The target was the small ribosomal subunit protein uS8c, from a eukaryote. Its binding site combined a helical face of aromatic, aliphatic and charged side chains with neighbouring loops and strands rich in hydrophobic residues.

Target sequence: MVRVSVLNDALKSMCNAEKIGKRQVMIRPSSKVIIKFLTVMQRHGYISEFEYVDDHRAGKIVVELNGRLNKCGVISPRFDVGVTEIKRWTARLLPSCKFGYIVLTTSAGIMDHEEASRKNVGGKVLGFFY

Starting minibinder, 79 residues: DNYGVMSESILDRMMDFMRAALLRPATEADKAEVRRMIDHLLYWLENNPDADKSLRRDTKMVAVLAQVAYHILDDKLNQ

Folding the sequences together gives this model.
């Protein structure tokens, strides 16, 4: 099972690279959780492309940055949250879309809270990006 | 400052504070207060596993949002 610290390190590396203006960042080690988290970010246009690279160990991921990622991070612990409650509570705090997306791990996979709402699945919070 | 106490009223006040803090210029004091809120929320959740399920659900949601709010305030202060 991939530990939260591995995902946290990956997301920190992305934030640091974006902050200093790099166009690429290498993430080591790779994991399914990291790849799925990146897939959600890519689908929303916060990163460009990423590619798995076999390094004869746990693998590497090379991520192409496009300057659109302000922040991403892990939320700990992984609380169970209701999909319908996320929209209700966020409206009280940030009526605009300033927080971007909350990423969940659900029985149907890793997805953002909007996809989880459309699929009517609940899950545990992994992190966020905006 | 009693981390052993939680209620919907406390959660409402936390949400009101965070909304106001995010709408005004960021300060270290507001960031520190949100850090304290996160500590309170997590402490209470860890120490009250058998508390009312509705209250625990709401506390979890506020804890998630407080962590996001903390990061937003931190980003603004480091611009």
């Amino acid at each position: 099972m991939v530990r939260v610290s591995v995902l946290n390190d990956a997301l920190k590396s992305m934030c640091n690279a974006e902050k200093i203006g790099k166009r690429q960042v290498m993430i080591r080690p790779s994991s399914k959780v990291i790849i799925k988290f990146l897939t959600v970010m890519q689908r929303h246009g916060y990163i460009s492309e990423f590619e798995y690279v076999d390094d004869h160990r746990a693998g590497k991921i090379v991520v192409e940055l496009n300057g659109r990622l302000n922040k991403c991070g892990v939320i700990s612990p992984r609380f169970d949250v209701g999909v319908t409650e996320i929209k209700r509570w966020t409206a009280r705090l940030l009526p605009s879309c300033k927080f971007g997306y909350i990423v969940l791990t659900t029985s149907a996979g890793i997805m953002d809270h909007e996809e989880a709402s459309r699929k009517n699945v609940g899950g545990k919070v992994l992190g966020f990006f905006y | 400052d009693n981390y052993g106490v939680m209620s919907e009223s406390i959660l409402d006040r936390m949400m009101d504070f965070m909304r106001a803090a995010l709408l005004r210029p960021a300060t270290e004091a507001d960031k520190a207060e949100v850090r304290r809120m996160i500590d309170h929320l997590l402490y209470w959740l860890e120490n009250n596993p058998d508390a009312d399920k509705s209250l625990r659900r709401d506390t979890k949601m506020v804890a998630v949002l407080a962590q996001v709010a903390y990061h937003i305030l931190d980003d603004k202060l480091n611009q």

Binder helix 3 ran across the site, from target W89 and F79 to F128 and Y130. Helix 1 met target W89 and R92 to L94, while helix 2 touched F79. Each candidate was compared with the reference, the best design up to that point. All structures and binding effects here, however plausible, were computed rather than measured.

## Candidate 1: D58N and M61F

With D58N and M61F in helix 3, the modelled interface deteriorated sharply. Binder D58 had rested against target W89, near the like-charged E85, and M61 against I86 and W89. The candidate could not be placed reliably, so neither mutation could be singled out.

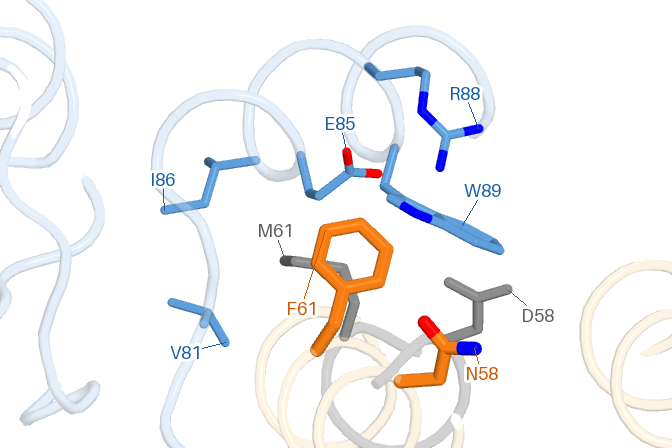
D58N and M61F overlaid on the reference pose, with old side chains in gray, new ones in orange and target residues, including E85, I86 and W89, in blue. The close-ups each come from a single predicted structure, whose polar contacts are dashed; the discussion ignores those that don't recur across predictions.

## Candidate 2: M15E and M61G

Pairing M15E in helix 1 with M61G in helix 3 was expected to reduce affinity. Binder E15 traded packing against target W89, R92 and L93 for salt bridges to R88 and R92. G61 made a backbone hydrogen bond to target W89 but had no side chain to cover it or I86. The polar gains apparently did not repay the lost packing.

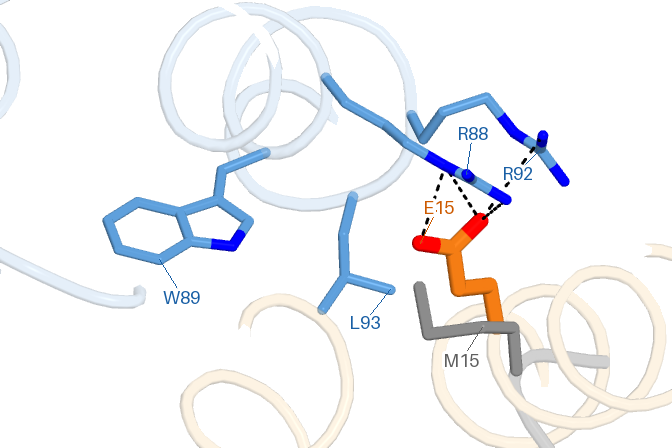
M15E beside target R88, W89, R92 and L93.

## Candidate 3: A63P and Q67G

A63P and Q67G made the modelled interface deteriorate severely. Binder A63 had touched target F79, while Q67 had contacted I75 and hydrogen-bonded to the S76 backbone. No dependable pose emerged. Proline and glycine both tend to destabilize helices, so helix 3 may have suffered.

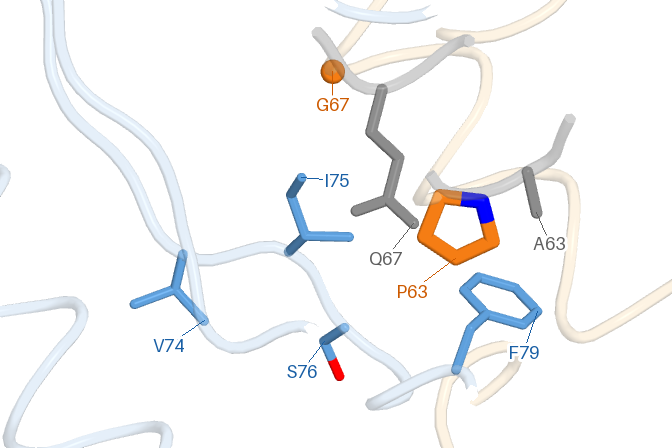
A63P and Q67G near target I75, S76 and F79.

## Candidate 4: D75E

D75E, late in helix 3, left predicted affinity about the same. The aspartate had formed a salt bridge with target K71 and a hydrogen bond with Y130, whereas glutamate only grazed N70 and Y130. A new bond from the binder's I72 backbone to target Y130 may have compensated.

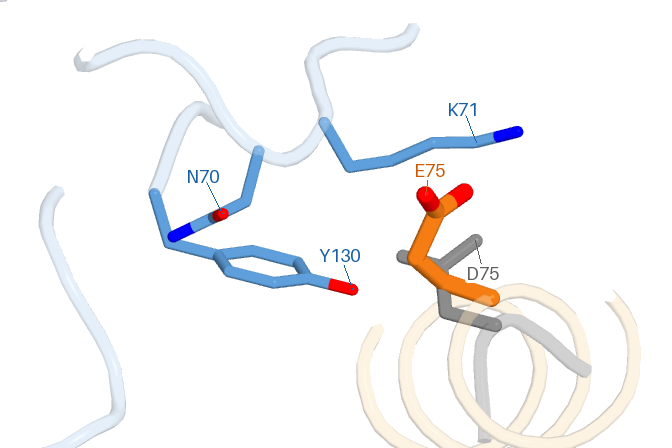
D75E with target N70, K71 and Y130.

## Candidate 5: V64N and D75P

Together, V64N and D75P in helix 3 were expected to reduce affinity greatly. Binder V64 had nestled among target I75, F79 and V125, but N64 kept only F79, and P75 made no lasting contact. A polar group in a hydrophobic patch, a proline in a helix, or both could have been responsible.

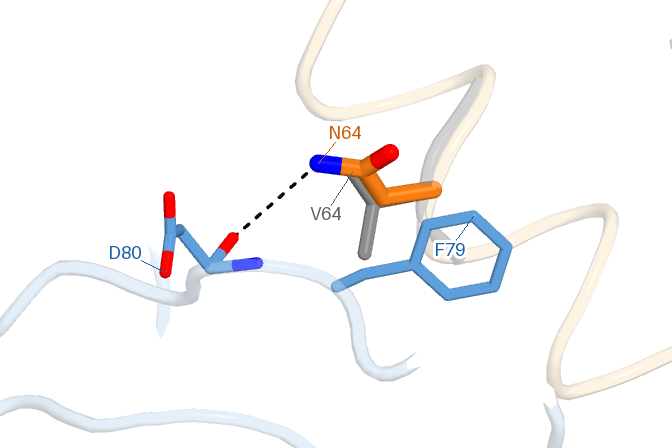
V64N near target F79 and D80, with the earlier binder overlaid on the new pose.

## Candidate 6: I72R

The modelled interface improved with I72R in helix 3. Isoleucine had touched only target Y130. Arginine kept that contact, reached L94 and hydrogen-bonded to the backbones of K98 and F99, probably filling this edge of the site more fully. This candidate became the reference.

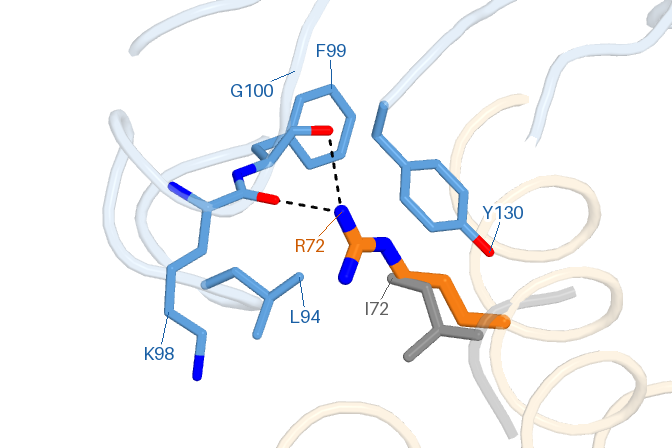
I72R among target L94, K98, F99 and Y130.

## Candidate 7: R72T

R72T was expected to reduce affinity. Threonine hydrogen-bonded to target Y130 but gave up arginine's packing and its bonds to K98 and F99, suggesting that a small polar side chain covered too little surface. A new salt bridge from binder D75 to target K19 did not make up the difference.

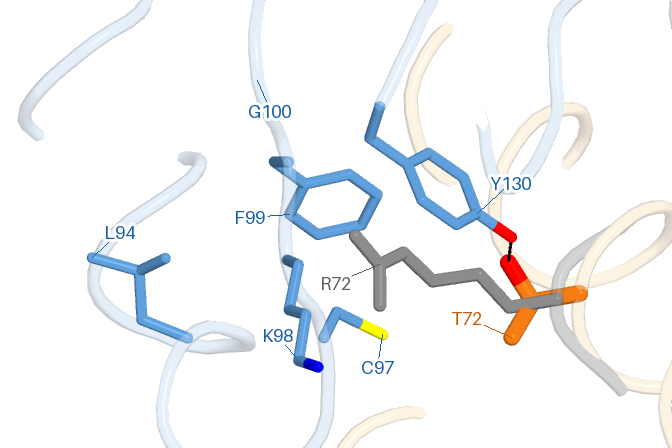
R72T facing target L94, K98, F99 and Y130.

## Candidate 8: N78E

N78E, at the end of helix 3, made no appreciable difference to the modelled interface. A glancing contact with target K19 became a salt bridge, perhaps worth little at the rim, where water competes for charges. The reference kept N78.

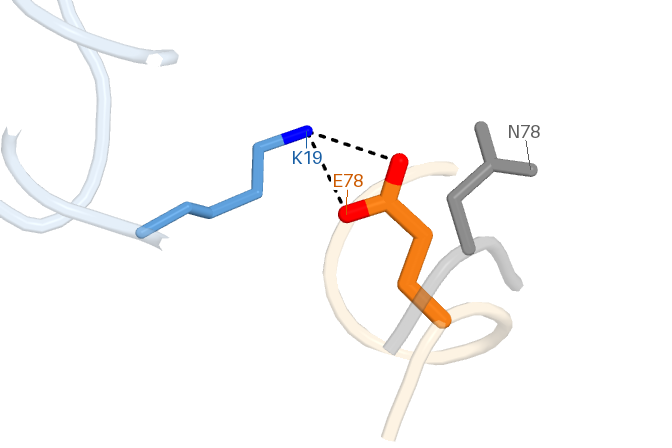
N78E beside target K19.

## Candidate 9: H71Y

Predicted affinity held steady with H71Y in helix 3. Both rings lay against target F128, and tyrosine added a hydrogen bond to the V74 backbone. That bond brought no evident benefit, and the mutation was not retained.

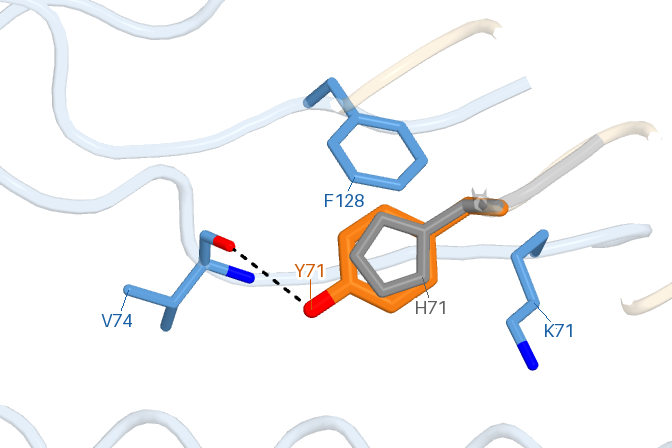
Binder H71Y with target K71, V74 and F128.

## Candidate 10: R72S

With R72S, the modelled interface deteriorated. Serine merely brushed target Y130 and lost arginine's contacts with L94, K98 and F99. As with threonine, a short polar side chain seemed to leave this spot underfilled.

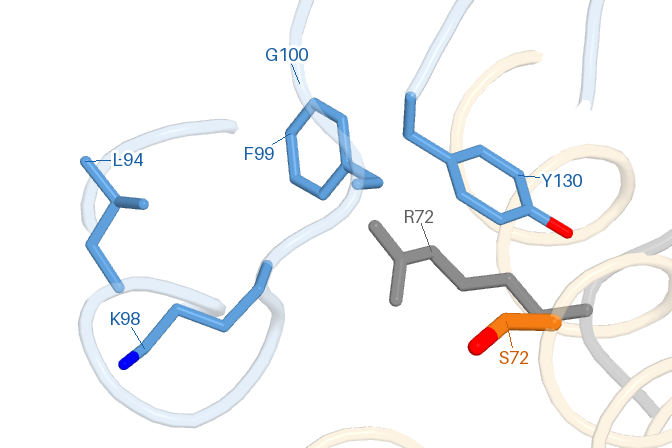
R72S near target L94, K98, F99 and Y130.

## Candidate 11: D12I and M15V

D12I and M15V, both in helix 1, were expected to enhance affinity. Binder position 12 exchanged a salt bridge with target R92 for packing against W89, while V15 kept methionine's partners, W89, R92 and L93. Binder L11 also reached W89 and E8 paired with target R88, although A63 and V64 left target F79 and Q67 lost its bond to S76. Fuller hydrophobic cover of the tryptophan was a plausible cause, but neither mutation was tried alone. Both entered the reference.

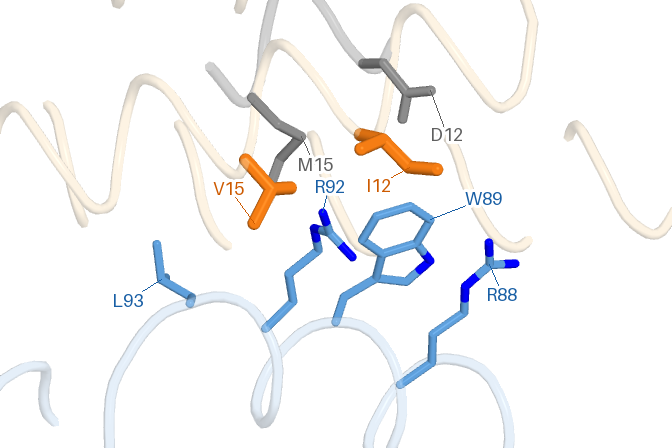
D12I and M15V against target R88, W89, R92 and L93.

## Candidate 12: D58S and M61F

The modelled interface was no better or worse with D58S and M61F, and neither was kept. Binder S58 preserved the packing and hydrogen bond with target W89, shedding both a salt bridge to R88 and a like-charge approach to E85. F61 added target T90 and I102 to methionine's contacts. Phenylalanine could therefore fit here, at least in this background, despite candidate 1.

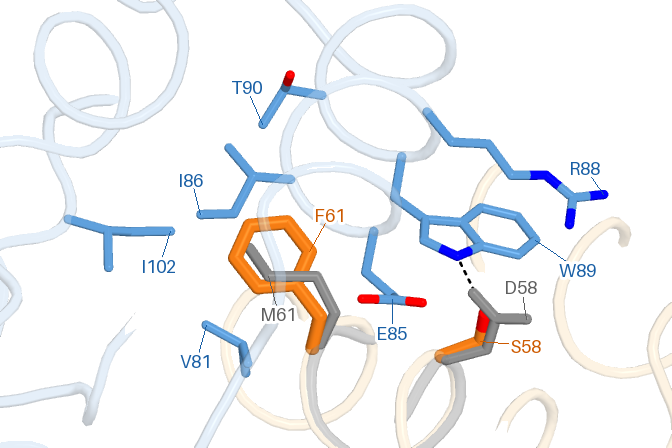
D58S and M61F among target E85, R88, W89, T90 and I102.

## Candidate 13: L23A

L23A in helix 1 had little effect on expected affinity. Alanine lost leucine's contact with target L94, which therefore appeared dispensable, perhaps because binder R19 and L22 also covered that residue. The reference retained L23.

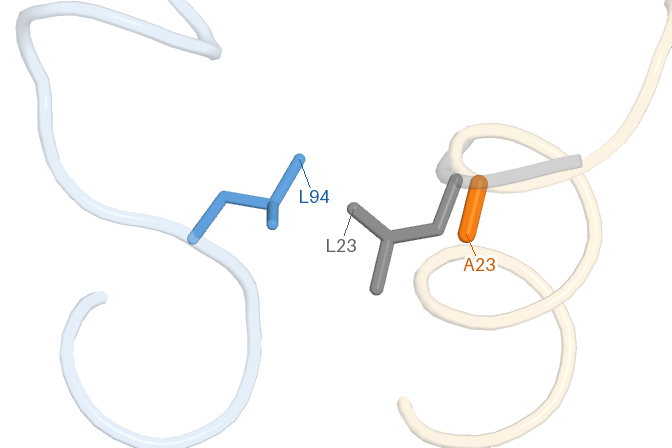
L23A beside target L94.

## Candidate 14: H71S and R72I

Combining H71S with R72I left the modelled interface about level, and the reference stood. Binder S71 lost target K71 but still touched F128 and Y130, adding a hydrogen bond to the latter. I72 lost the bonds to the target's K98 and F99 backbones yet stayed against F99 and Y130. Packing may have sufficed at position 72 in this background, or S71 may have compensated.

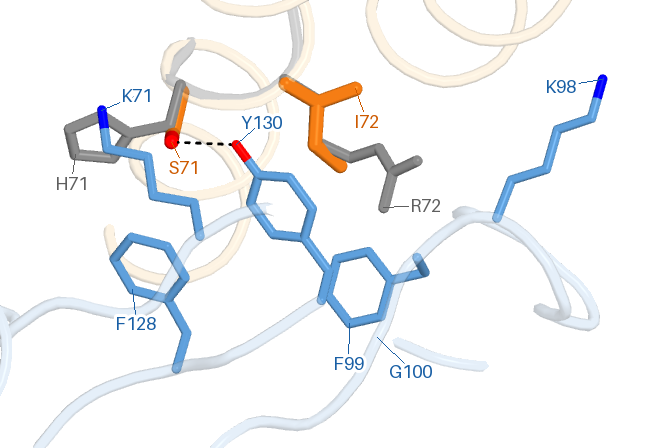
H71S and R72I with target K98, F99, F128 and Y130.

## Candidate 15: L65G

L65G, midway along helix 3, was expected to reduce affinity drastically. Leucine had sat among target W89, L93 and F99, whereas glycine scarcely reached T90 and L93. The mutation probably hollowed out the hydrophobic centre of the interface and may also have loosened the helix.

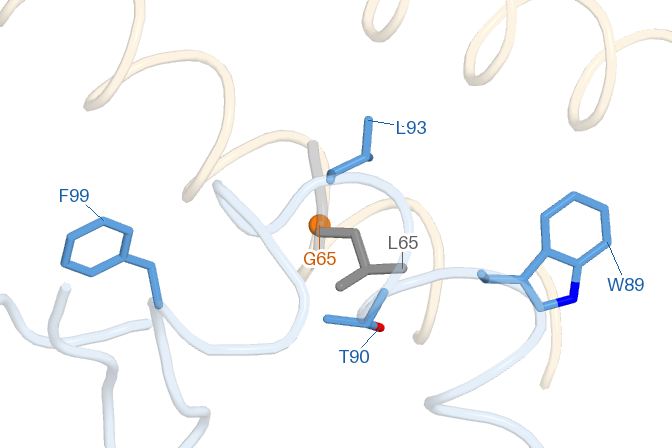
L65G amid target W89, T90, L93 and F99.

## Candidate 16: L11A and Q67E

Predicted affinity was essentially unchanged by L11A in helix 1 and Q67E in helix 3. Binder A11 still touched target W89. Q67 had by now only skimmed target I75, S76 and F79, so losing those contacts presumably cost little. Neither mutation was carried forward.

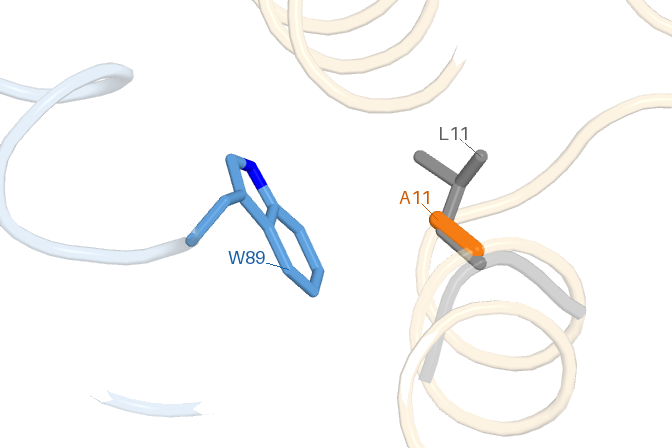
L11A next to target W89.

## Candidate 17: I12V

I12V in helix 1 was neutral for the modelled interface. Valine met target W89 as isoleucine had, suggesting that either branched hydrophobic side chain served. I12 stayed in the reference.

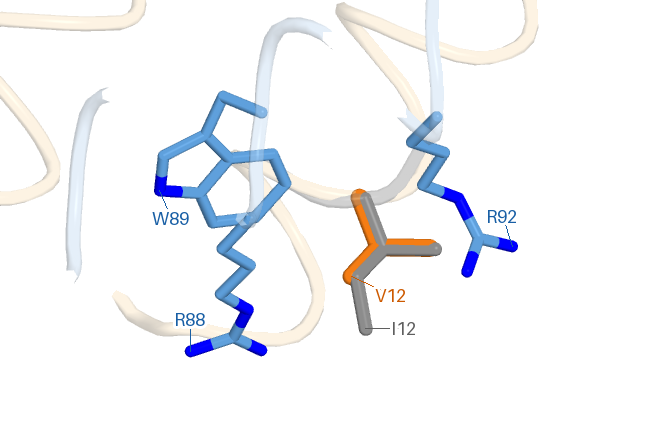
I12V near target R88, W89 and R92.

## Candidate 18: R19K and L65F

The modelled interface deteriorated with R19K in helix 1 and L65F in helix 3. Binder K19 still touched target L93 but lost arginine's hydrogen bond to its backbone, and both K19 and L23 were out of contact with target L94. F65 kept leucine's partners and added target T90. Either the helix 1 losses or crowding by the larger ring could have explained the result.

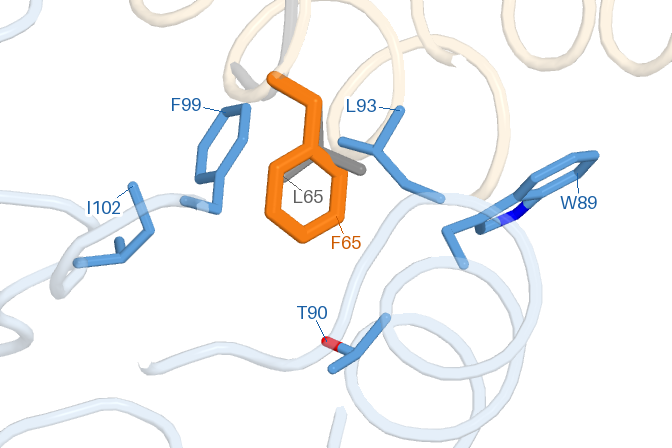
L65F among target W89, T90, L93 and F99.

## The final design and what the target favored

Candidate 11 was the best overall, carrying D12I, M15V and I72R. Its interface was modelled with confidence, and together these mutations were expected to enhance affinity greatly over the start.

Final sequence: DNYGVMSESILIRMVDFMRAALLRPATEADKAEVRRMIDHLLYWLENNPDADKSLRRDTKMVAVLAQVAYHRLDDKLNQ

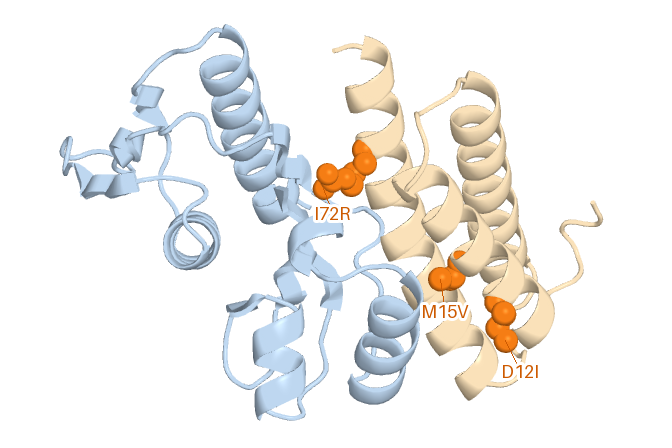
The final complex, with the target in pale blue, the binder in pale orange and the side chains from D12I, M15V and I72R as orange spheres.

The predictions favored hydrophobic cover of target W89, L93 and F99, supplied by aliphatic side chains at binder positions 12, 15, 62 and 68, leucine at 65, and methionine or a similarly large nonpolar residue at 61. Binder V64 filled the neighbouring patch at target I75 and V125, while L42 and L45 covered F79. At position 72 they favored a side chain large enough to pack near target F99 and Y130, with arginine the best supported choice. Binder R19, bonded to the target backbone, also seemed worth keeping, though it was never changed alone.

Extra salt bridges and hydrogen bonds at the rim brought little predicted benefit. The predictions argued against glycine at 65 and small polar residues at 72. Less certainly, because those mutations came in pairs, they also disfavored charge at 15, a polar residue at 64, and proline or glycine elsewhere along helix 3.